Researcher: This site mixes greasy side chains with charged ones and exposed backbone, so a binder must cover the nonpolar parts without leaving polar groups stranded. The target is a SPOR domain-containing protein from Paenacidovorax monticola.

Target: MQAKRYYITVGVFADGANARKVDKQLRQAKLPTQVQTVGTNKGEYTRVRAGPFRKASEARAAARRIRAMGLEAVVFQQR

Starting nanobody: QVQLQESGGGSVQAGGSLKLSCAASGRSLSRYVMGWFRQAPGQDREFVATISRYGGTFYADSVKGRFTISRDNAKNTGYLQMNSLKPEDTAVYYCAAGSLFRGDIAEAYDYWGQGTQVTVSS

This is the structural model for those sequences.
């Protein structure tokens, strides 16, 4: 059986400075972060996620903390 | 669906201030990420500012420190306070609402107002 992994999508930005602002906020809150470049026909976007989390309950609790910081937070399960 | 109506545009000398409003009807604005975009003649629509449903704000570099986006969900209205205006800020300003947080990307917004003209003279 595969271990389940949960992530929280926090933002996708055309301007990397906005992505770095969010990443810094998450790191200051001691949340695990992932910052990824996503390529498109029109250039690069930067996607910021929190995670991974092993349990849905952990991801939901982290999402509530992220929302309390003023950020959007959408929990999803990978695979 | 939500309908959006901007107001508060006008003419002002460089260095001046204006406050734009975006009144929503049909649905509560609290359900949406809200943003402001602008379009000068002959140019593409440009991101200005966005505010999440939870109050976090993001700005284009060209307006940081001068513009402040806010929202009052009780009044179903969003705002853009514009200070230290420059001739380069002259444009039609559009408010927008969307359910996807791709905050500085116009394609993330499903609903748009008709626009309000802001003219900043030297």
């Amino acid at each position: 059986m595969q271990a389940k992994r949960y992530y929280i999508t926090v933002g996708v930005f055309a301007d990397g400075a906005n992505a770095r602002k969010v990443d810094k906020q998450l790191r200051q809150a001691k949340l695990p972060t992932q910052v990824q470049t996503v390529g498109t026909n029109k250039g690069e976007y930067t996607r910021v996620r929190a995670g991974p989390f092993r349990k849905a309950s952990e991801a939901r609790a982290a999402a509530r903390r992220i929302r309390a910081m003023g950020l959007e937070a959408v929990v999803f399960q990978q695979r | 669906q939500v309908q959006l109506q901007e107001s508060g545009g006008g003419s002002v000398q460089a260095g001046g201030s204006l406050k734009l409003s975006c009144a929503a009807s049909g649905r509560s604005l609290s359900r949406y990420v809200m943003g402001w975009f602008r379009q000068a003649p002959g140019q593409d629509r440009e991101f200005v500012a966005t505010i999440s449903r939870y109050g976090g704000t993001f700005y284009a570099d060209s307006v940081k420190g001068r513009f402040t986006i806010s929202r009052d969900n009780a009044k179903n209205t969003g705002y853009l306070q514009m200070n230290s205006l420059k001739p380069e800020d002259t444009a039609v300003y559009y408010c927008a609402a969307g359910s996807l947080f791709r905050g500085d990307i116009a394609e993330a917004y499903d609903y748009w107002g008709q626009g309000t003209q802001v003219t900043v003279s030297s």

How do they meet?

Modeller: All the structures and outcomes here are predictions, untested by experiment. Numbering runs sequentially along each chain, without an antibody scheme. The binder's CDR2 loop lies against the target's Gly70 to Glu72 and nearby helices, while CDR3 reaches the target's Val12 to Asp15 and Tyr45.

Researcher: After R102L, in CDR3, how well does this binder bind?

Modeller: Probably far better than before. Arg102 only rests against the target's Val12. Leu102 contacts the target's Phe13, Leu71 and Glu72, and its backbone hydrogen-bonds to that of Val10 and Val12. An uncharged, greasy side chain seems to let the loop settle against the strand. This becomes the best design so far.

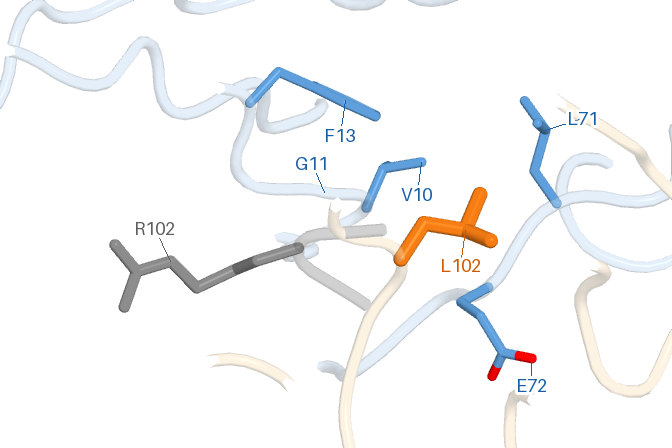
R102L near target Val10, Phe13, Leu71 and Glu72, with the old binder laid onto the new pose, the old side chain gray, the new orange and target residues blue. In every panel, a dashed line is a polar contact in that particular model; some don't hold up in repeat predictions, and the text doesn't count them.

Researcher: Could S52R, in CDR2, cost the binder some of its grip?

Modeller: Yes, the predicted grip loosens greatly. Ser52 hydrogen-bonds to the backbone of the target's Gly70. Arginine loses that bond while still touching Glu72, and the binder's Leu102 loses its backbone bonds to the strand. The long side chain probably does not fit, so serine stays.

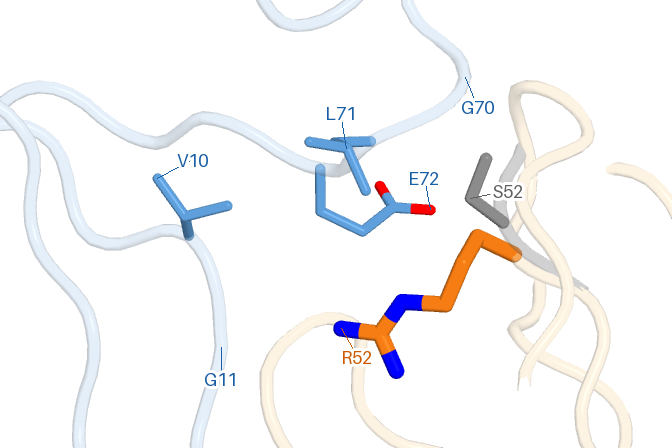
S52R beside target Gly70, Leu71 and Glu72.

Researcher: Is binding diminished in the variant combining Y54T and F58Y in CDR2 with F101V and D104W in CDR3?

Modeller: Yes, it is predicted to be greatly diminished. Beforehand, the binder's Tyr54, Phe58 and Phe101 all lay aromatic rings against the target, and Asp104 makes hydrogen bonds around the target's Asp15. The variant has no reliable placement, so I cannot describe new contacts or blame any one replacement. None is kept.

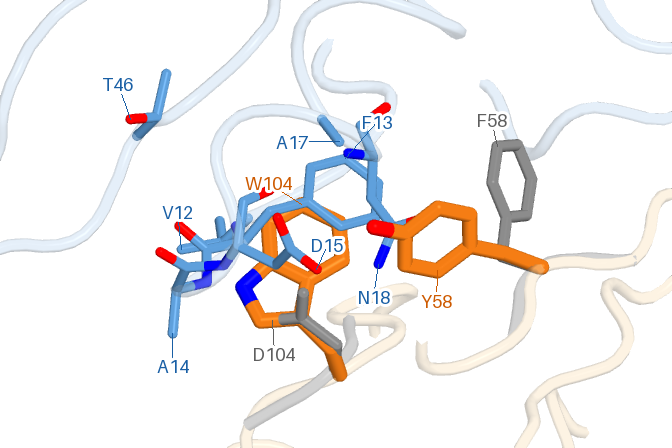
D104W and F58Y near target Phe13, Asp15 and Asn18, with the variant laid onto the earlier design's pose.

Researcher: Is the R53L variant, in CDR2, predicted to bind more strongly?

Modeller: No, it appears to bind more weakly. Leucine keeps the backbone hydrogen bond and the contact with the target's Glu72, but cannot form Arg53's salt bridge to it. A new bond from the binder's Ser52 to Glu72 apparently does not make up for the lost charge pairing. Arginine stays.

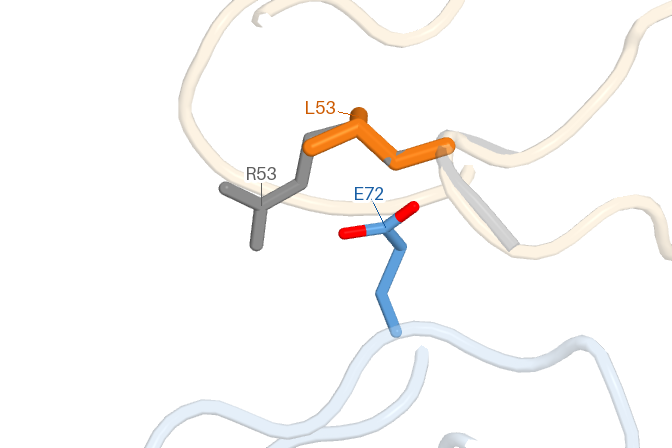
R53L beside target Glu72.

Researcher: Does Y54H in CDR2, together with L102F, G103F and E107D in CDR3, strengthen or weaken the complex?

Modeller: It weakens the predicted complex considerably. His54 keeps tyrosine's partners. Phe102 touches the target's Val12 but lacks leucine's backbone bonds, while Phe103 gains one to Val12. Asp107 trades a hydrogen bond to the target's Tyr45 for a salt bridge with Lys42. Adjacent new rings may shift the loop, but no single cause can be isolated, and the set is dropped.

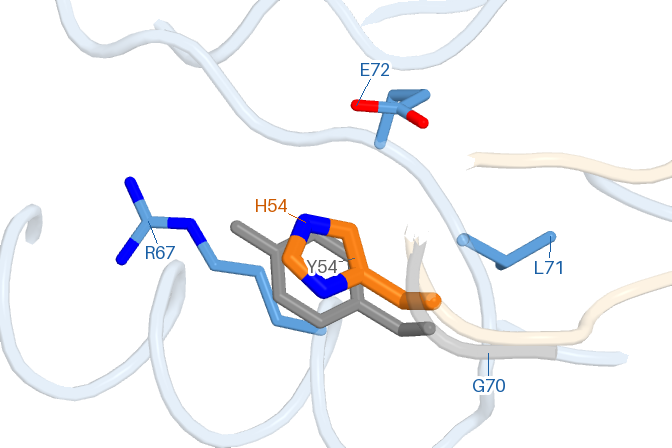
Y54H beside target Arg67, Gly70, Leu71 and Glu72.

Researcher: If the D104N variant were made, would it lose grip on the target?

Modeller: Yes, its grip is expected to loosen greatly. Asp104, in CDR3, sits near the target's Asp15, so removing its charge looks attractive. Yet it hydrogen-bonds to the backbone of the target's Ala14 and Asp15, and to Asn18. Asparagine keeps the Ala14 bond and finds others, but loses those to Asn18 and the Asp15 backbone. A carboxylate, which accepts hydrogen bonds through both oxygens, probably suits this spot better. Aspartate stays.

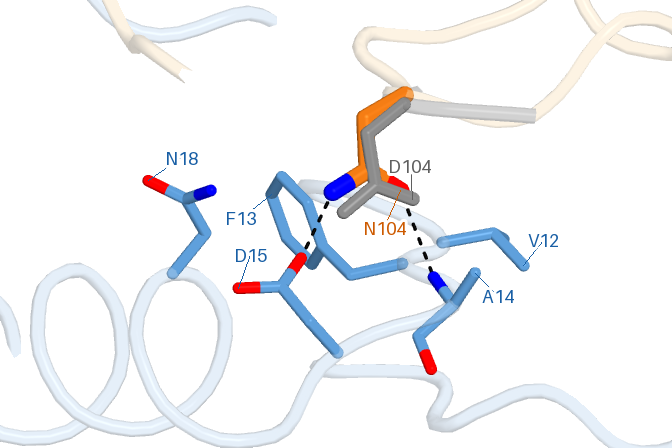
D104N among target Phe13, Ala14, Asp15 and Asn18.

Researcher: After G103S, in CDR3, how well does this binder bind?

Modeller: Probably better than before. Gly103 only grazes the target's Val12 and Phe13. Serine hydrogen-bonds to the Val12 backbone, and the binder's Ile105 gains contact with Phe13. A small polar side chain seems to satisfy the strand's edge without crowding it. This is now the best design so far.

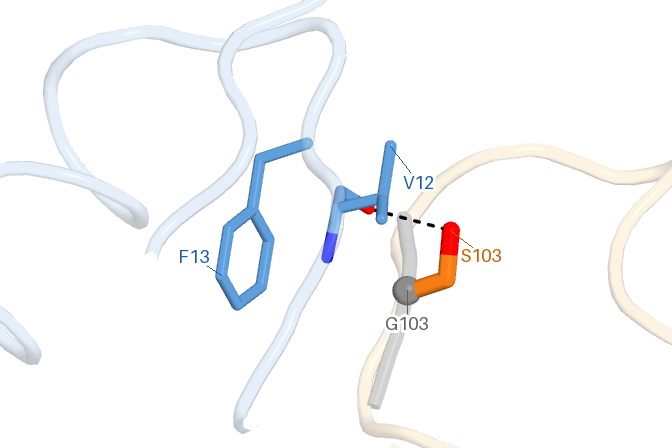
G103S beside target Val12 and Phe13.

Researcher: Could D110P, further along CDR3, cost the binder some grip?

Modeller: No, the predicted grip stays about as before. Neither aspartate nor proline makes lasting contact with the target, and the loop apparently tolerates the more rigid residue. It is not carried forward.

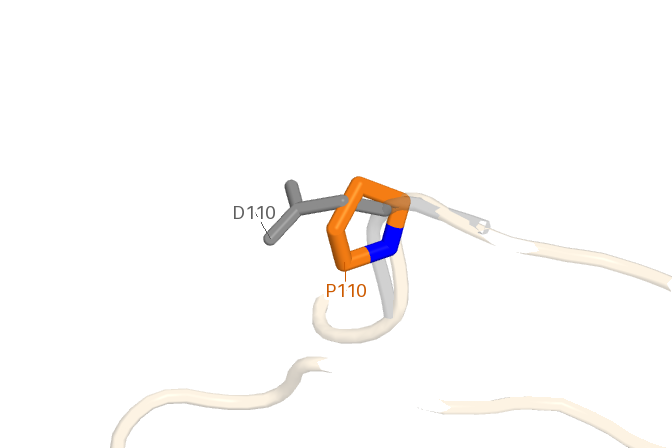
D110P, with no target residue close enough to draw.

Researcher: Is binding diminished in the variant with G56R in CDR2 and L102F, I105A and A108F in CDR3?

Modeller: No, it is predicted to be enhanced. Arg56 keeps glycine's backbone bond to the target's Gly70, adds a hydrogen bond to Gln25 and lies against Leu71. Phe102 retains the backbone bond to the target's Val12 and contact with Leu71 and Glu72, though not the Val10 bond. Ala105 keeps only Tyr45 of isoleucine's partners, while Phe108 reaches Val12 and Tyr45, which alanine did not.

The smaller residue at 105 may make room for that ring, but the credit belongs to the group. L102F also appeared in a set predicted to bind much more weakly, so its neighbours probably matter. All four replacements enter the best design so far.

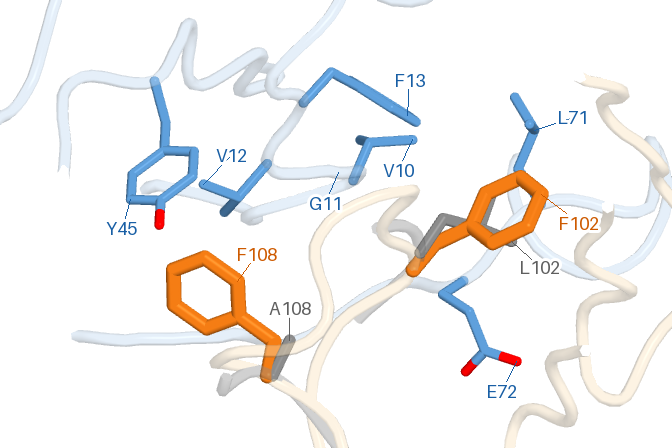
L102F and A108F near target Val12, Tyr45, Leu71 and Glu72.

Researcher: Is the L29I variant, in CDR1, predicted to bind more strongly?

Modeller: No, it appears comparable. One greasy side chain replaces another, and neither holds a steady contact with the target. Leucine stays.

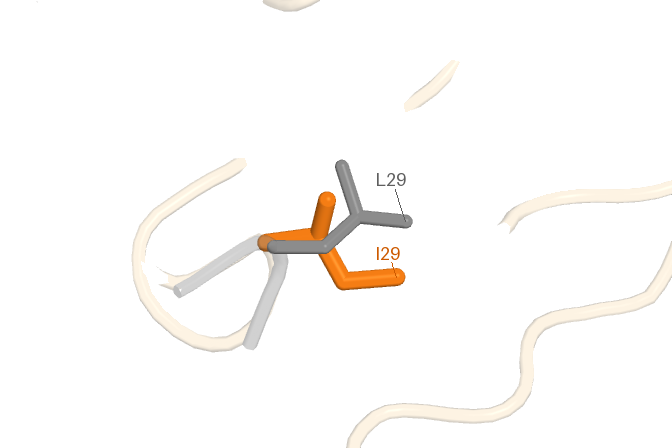
L29I, with no target residue within drawing range.

Researcher: Does S28P, also in CDR1, strengthen or weaken the complex?

Modeller: Neither, according to the predictions. Serine and proline both lack a stable target partner, so restricting the backbone here seems to matter little. Serine is kept.

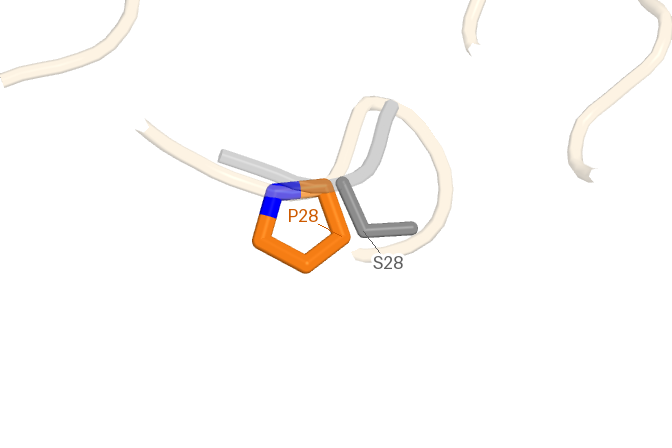
S28P, with no target residue near enough to show.

Researcher: If the S52Q variant were made, would it lose grip?

Modeller: Yes, its grip is expected to loosen greatly. Glutamine can donate hydrogen bonds, yet like arginine it loses serine's bond to the target's Gly70 while still touching Glu72. The binder's Phe102 also loses contact with Leu71 and Glu72. Both longer residues tried at this CDR2 position disturb CDR3, which suggests that space is tight. Ser52 remains.

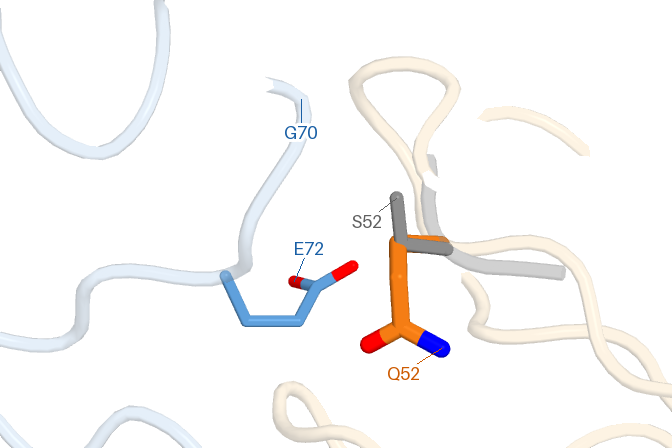
S52Q beside target Gly70 and Glu72.

Researcher: After R56G in CDR2, with S103G, E107G and F108A in CDR3, how well does this binder bind?

Modeller: Probably far less well. Gly56 keeps the backbone bond to the target's Gly70 but gives up Gln25 and Leu71. Gly103 loses the bond to Val12, Gly107 loses glutamate's bonds to Thr40 and Tyr45, and Ala108 no longer covers Val12 and Tyr45. These side chains seem to matter collectively, though their shares cannot be separated. The variant is set aside.

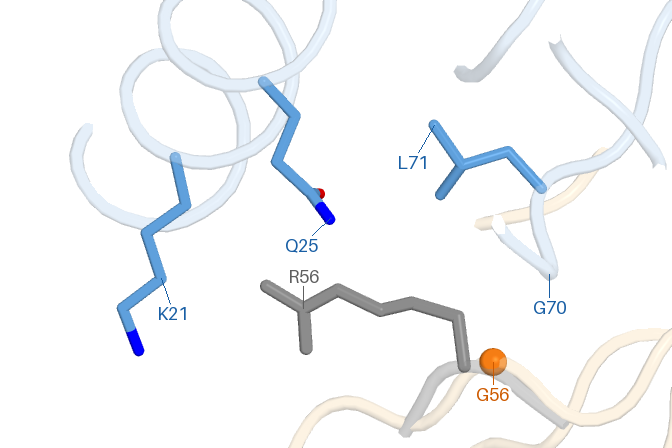
R56G near target Lys21, Gln25, Gly70 and Leu71.

Researcher: Could F102R, which restores the starting residue in CDR3, cost the binder some grip?

Modeller: Yes, the predicted grip loosens sharply. Phenylalanine's backbone bond to the target's Val12 disappears, and its contacts with Leu71 and Glu72 fade. Arginine only brushes the surrounding residues, most of them nonpolar. As with R102L, the comparison suggests that this spot prefers a hydrophobic side chain. Phe102 stays.

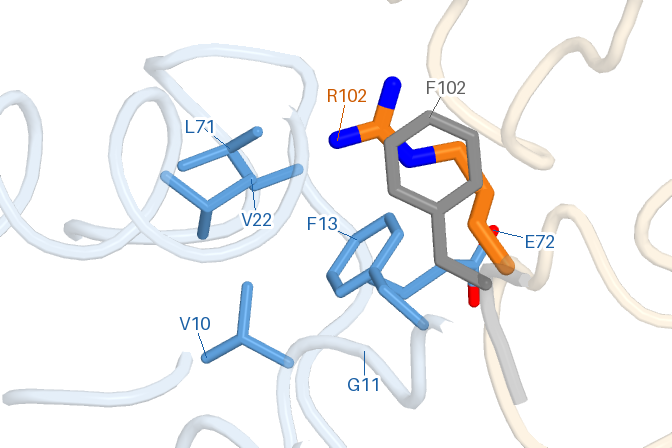
F102R among target Val10, Phe13, Val22, Leu71 and Glu72.

Researcher: Is binding diminished in the D104Y variant?

Modeller: Yes, it is predicted to fall a long way. Tyrosine still touches the target's Phe13 and gains a backbone bond to Val12, but loses aspartate's bonds to Ala14, Asp15 and Asn18. Neither an amide nor a ring seems able to stand in for this CDR3 carboxylate, so Asp104 is retained.

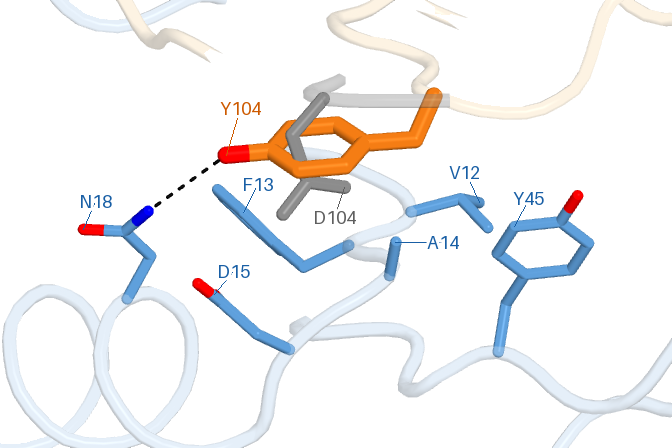
D104Y near target Val12, Phe13, Ala14, Asp15 and Asn18.

Researcher: Is the variant with R53W, Y54A and G55S in CDR2 and F108Q in CDR3 predicted to bind more strongly?

Modeller: No, it appears to bind far more weakly. Trp53 loses the salt bridge and backbone bond to the target's Glu72, and Ala54 gives up tyrosine's contacts with Arg67 and Gly70. Ser55 has no steady partner, and Gln108 leaves Tyr45 and only skims Val12. The binder's Arg56 now pairs with Glu72, but Ser52 loses its Gly70 bond. The combined losses probably outweigh that gain, and nothing is kept.

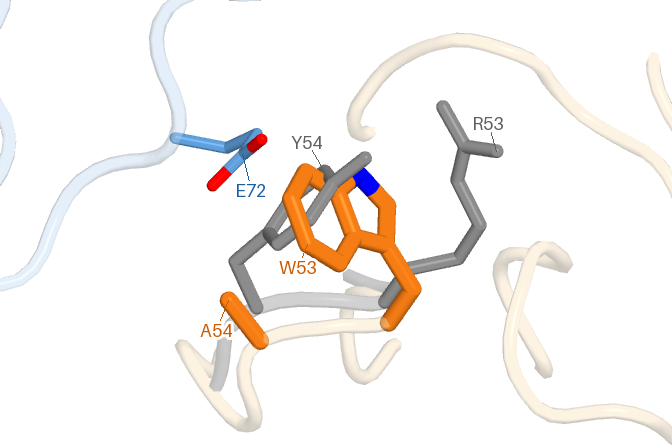
Y54A and R53W beside target Glu72, with the old binder laid onto the new pose.

Researcher: Which design comes out best overall?

Modeller: The one carrying G56R, R102F, G103S, I105A and A108F relative to the start. It is predicted to bind far better than the starting nanobody, and its interface is modelled with confidence.

Final sequence: QVQLQESGGGSVQAGGSLKLSCAASGRSLSRYVMGWFRQAPGQDREFVATISRYGRTFYADSVKGRFTISRDNAKNTGYLQMNSLKPEDTAVYYCAAGSLFFSDAAEFYDYWGQGTQVTVSS

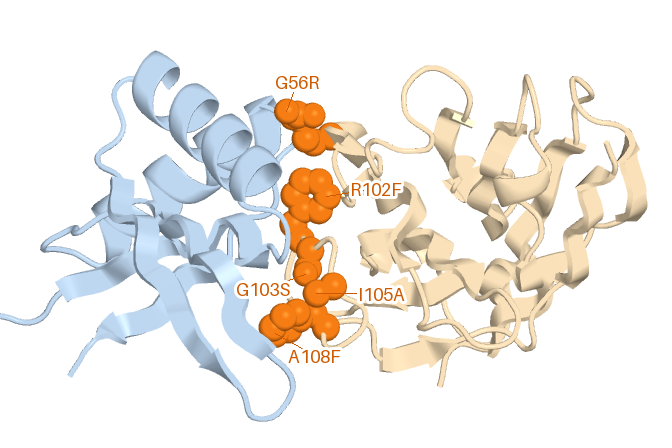
The whole final complex, with the target pale blue, the binder pale orange and side chains that differ from the start as orange spheres.

Researcher: What does this target want from a binder?

Modeller: In CDR2, the predictions favor a small serine at 52 to bond with the target's Gly70 backbone, and arginine at 53 to pair with Glu72. In CDR3, they favor leucine or phenylalanine at 102, with its backbone bonded to the target's Val12, serine at 103 for the same strand, and aspartate at 104 for Ala14, Asp15 and Asn18.

The binder's Tyr54, Phe58 and Phe101 add aromatic contact, Arg56 reaches the target's Gln25, and Ala105, Glu107 and Phe108 gather around its Tyr45. These positions were changed only in groups, so their individual needs are less certain.

The predictions argue against long side chains at 52, losing the charge at 53 or 104, and arginine at 102, even where a replacement adds a new hydrogen bond. The replacements tried at 28, 29 and 110, which have no steady target contact, offer no predicted gain.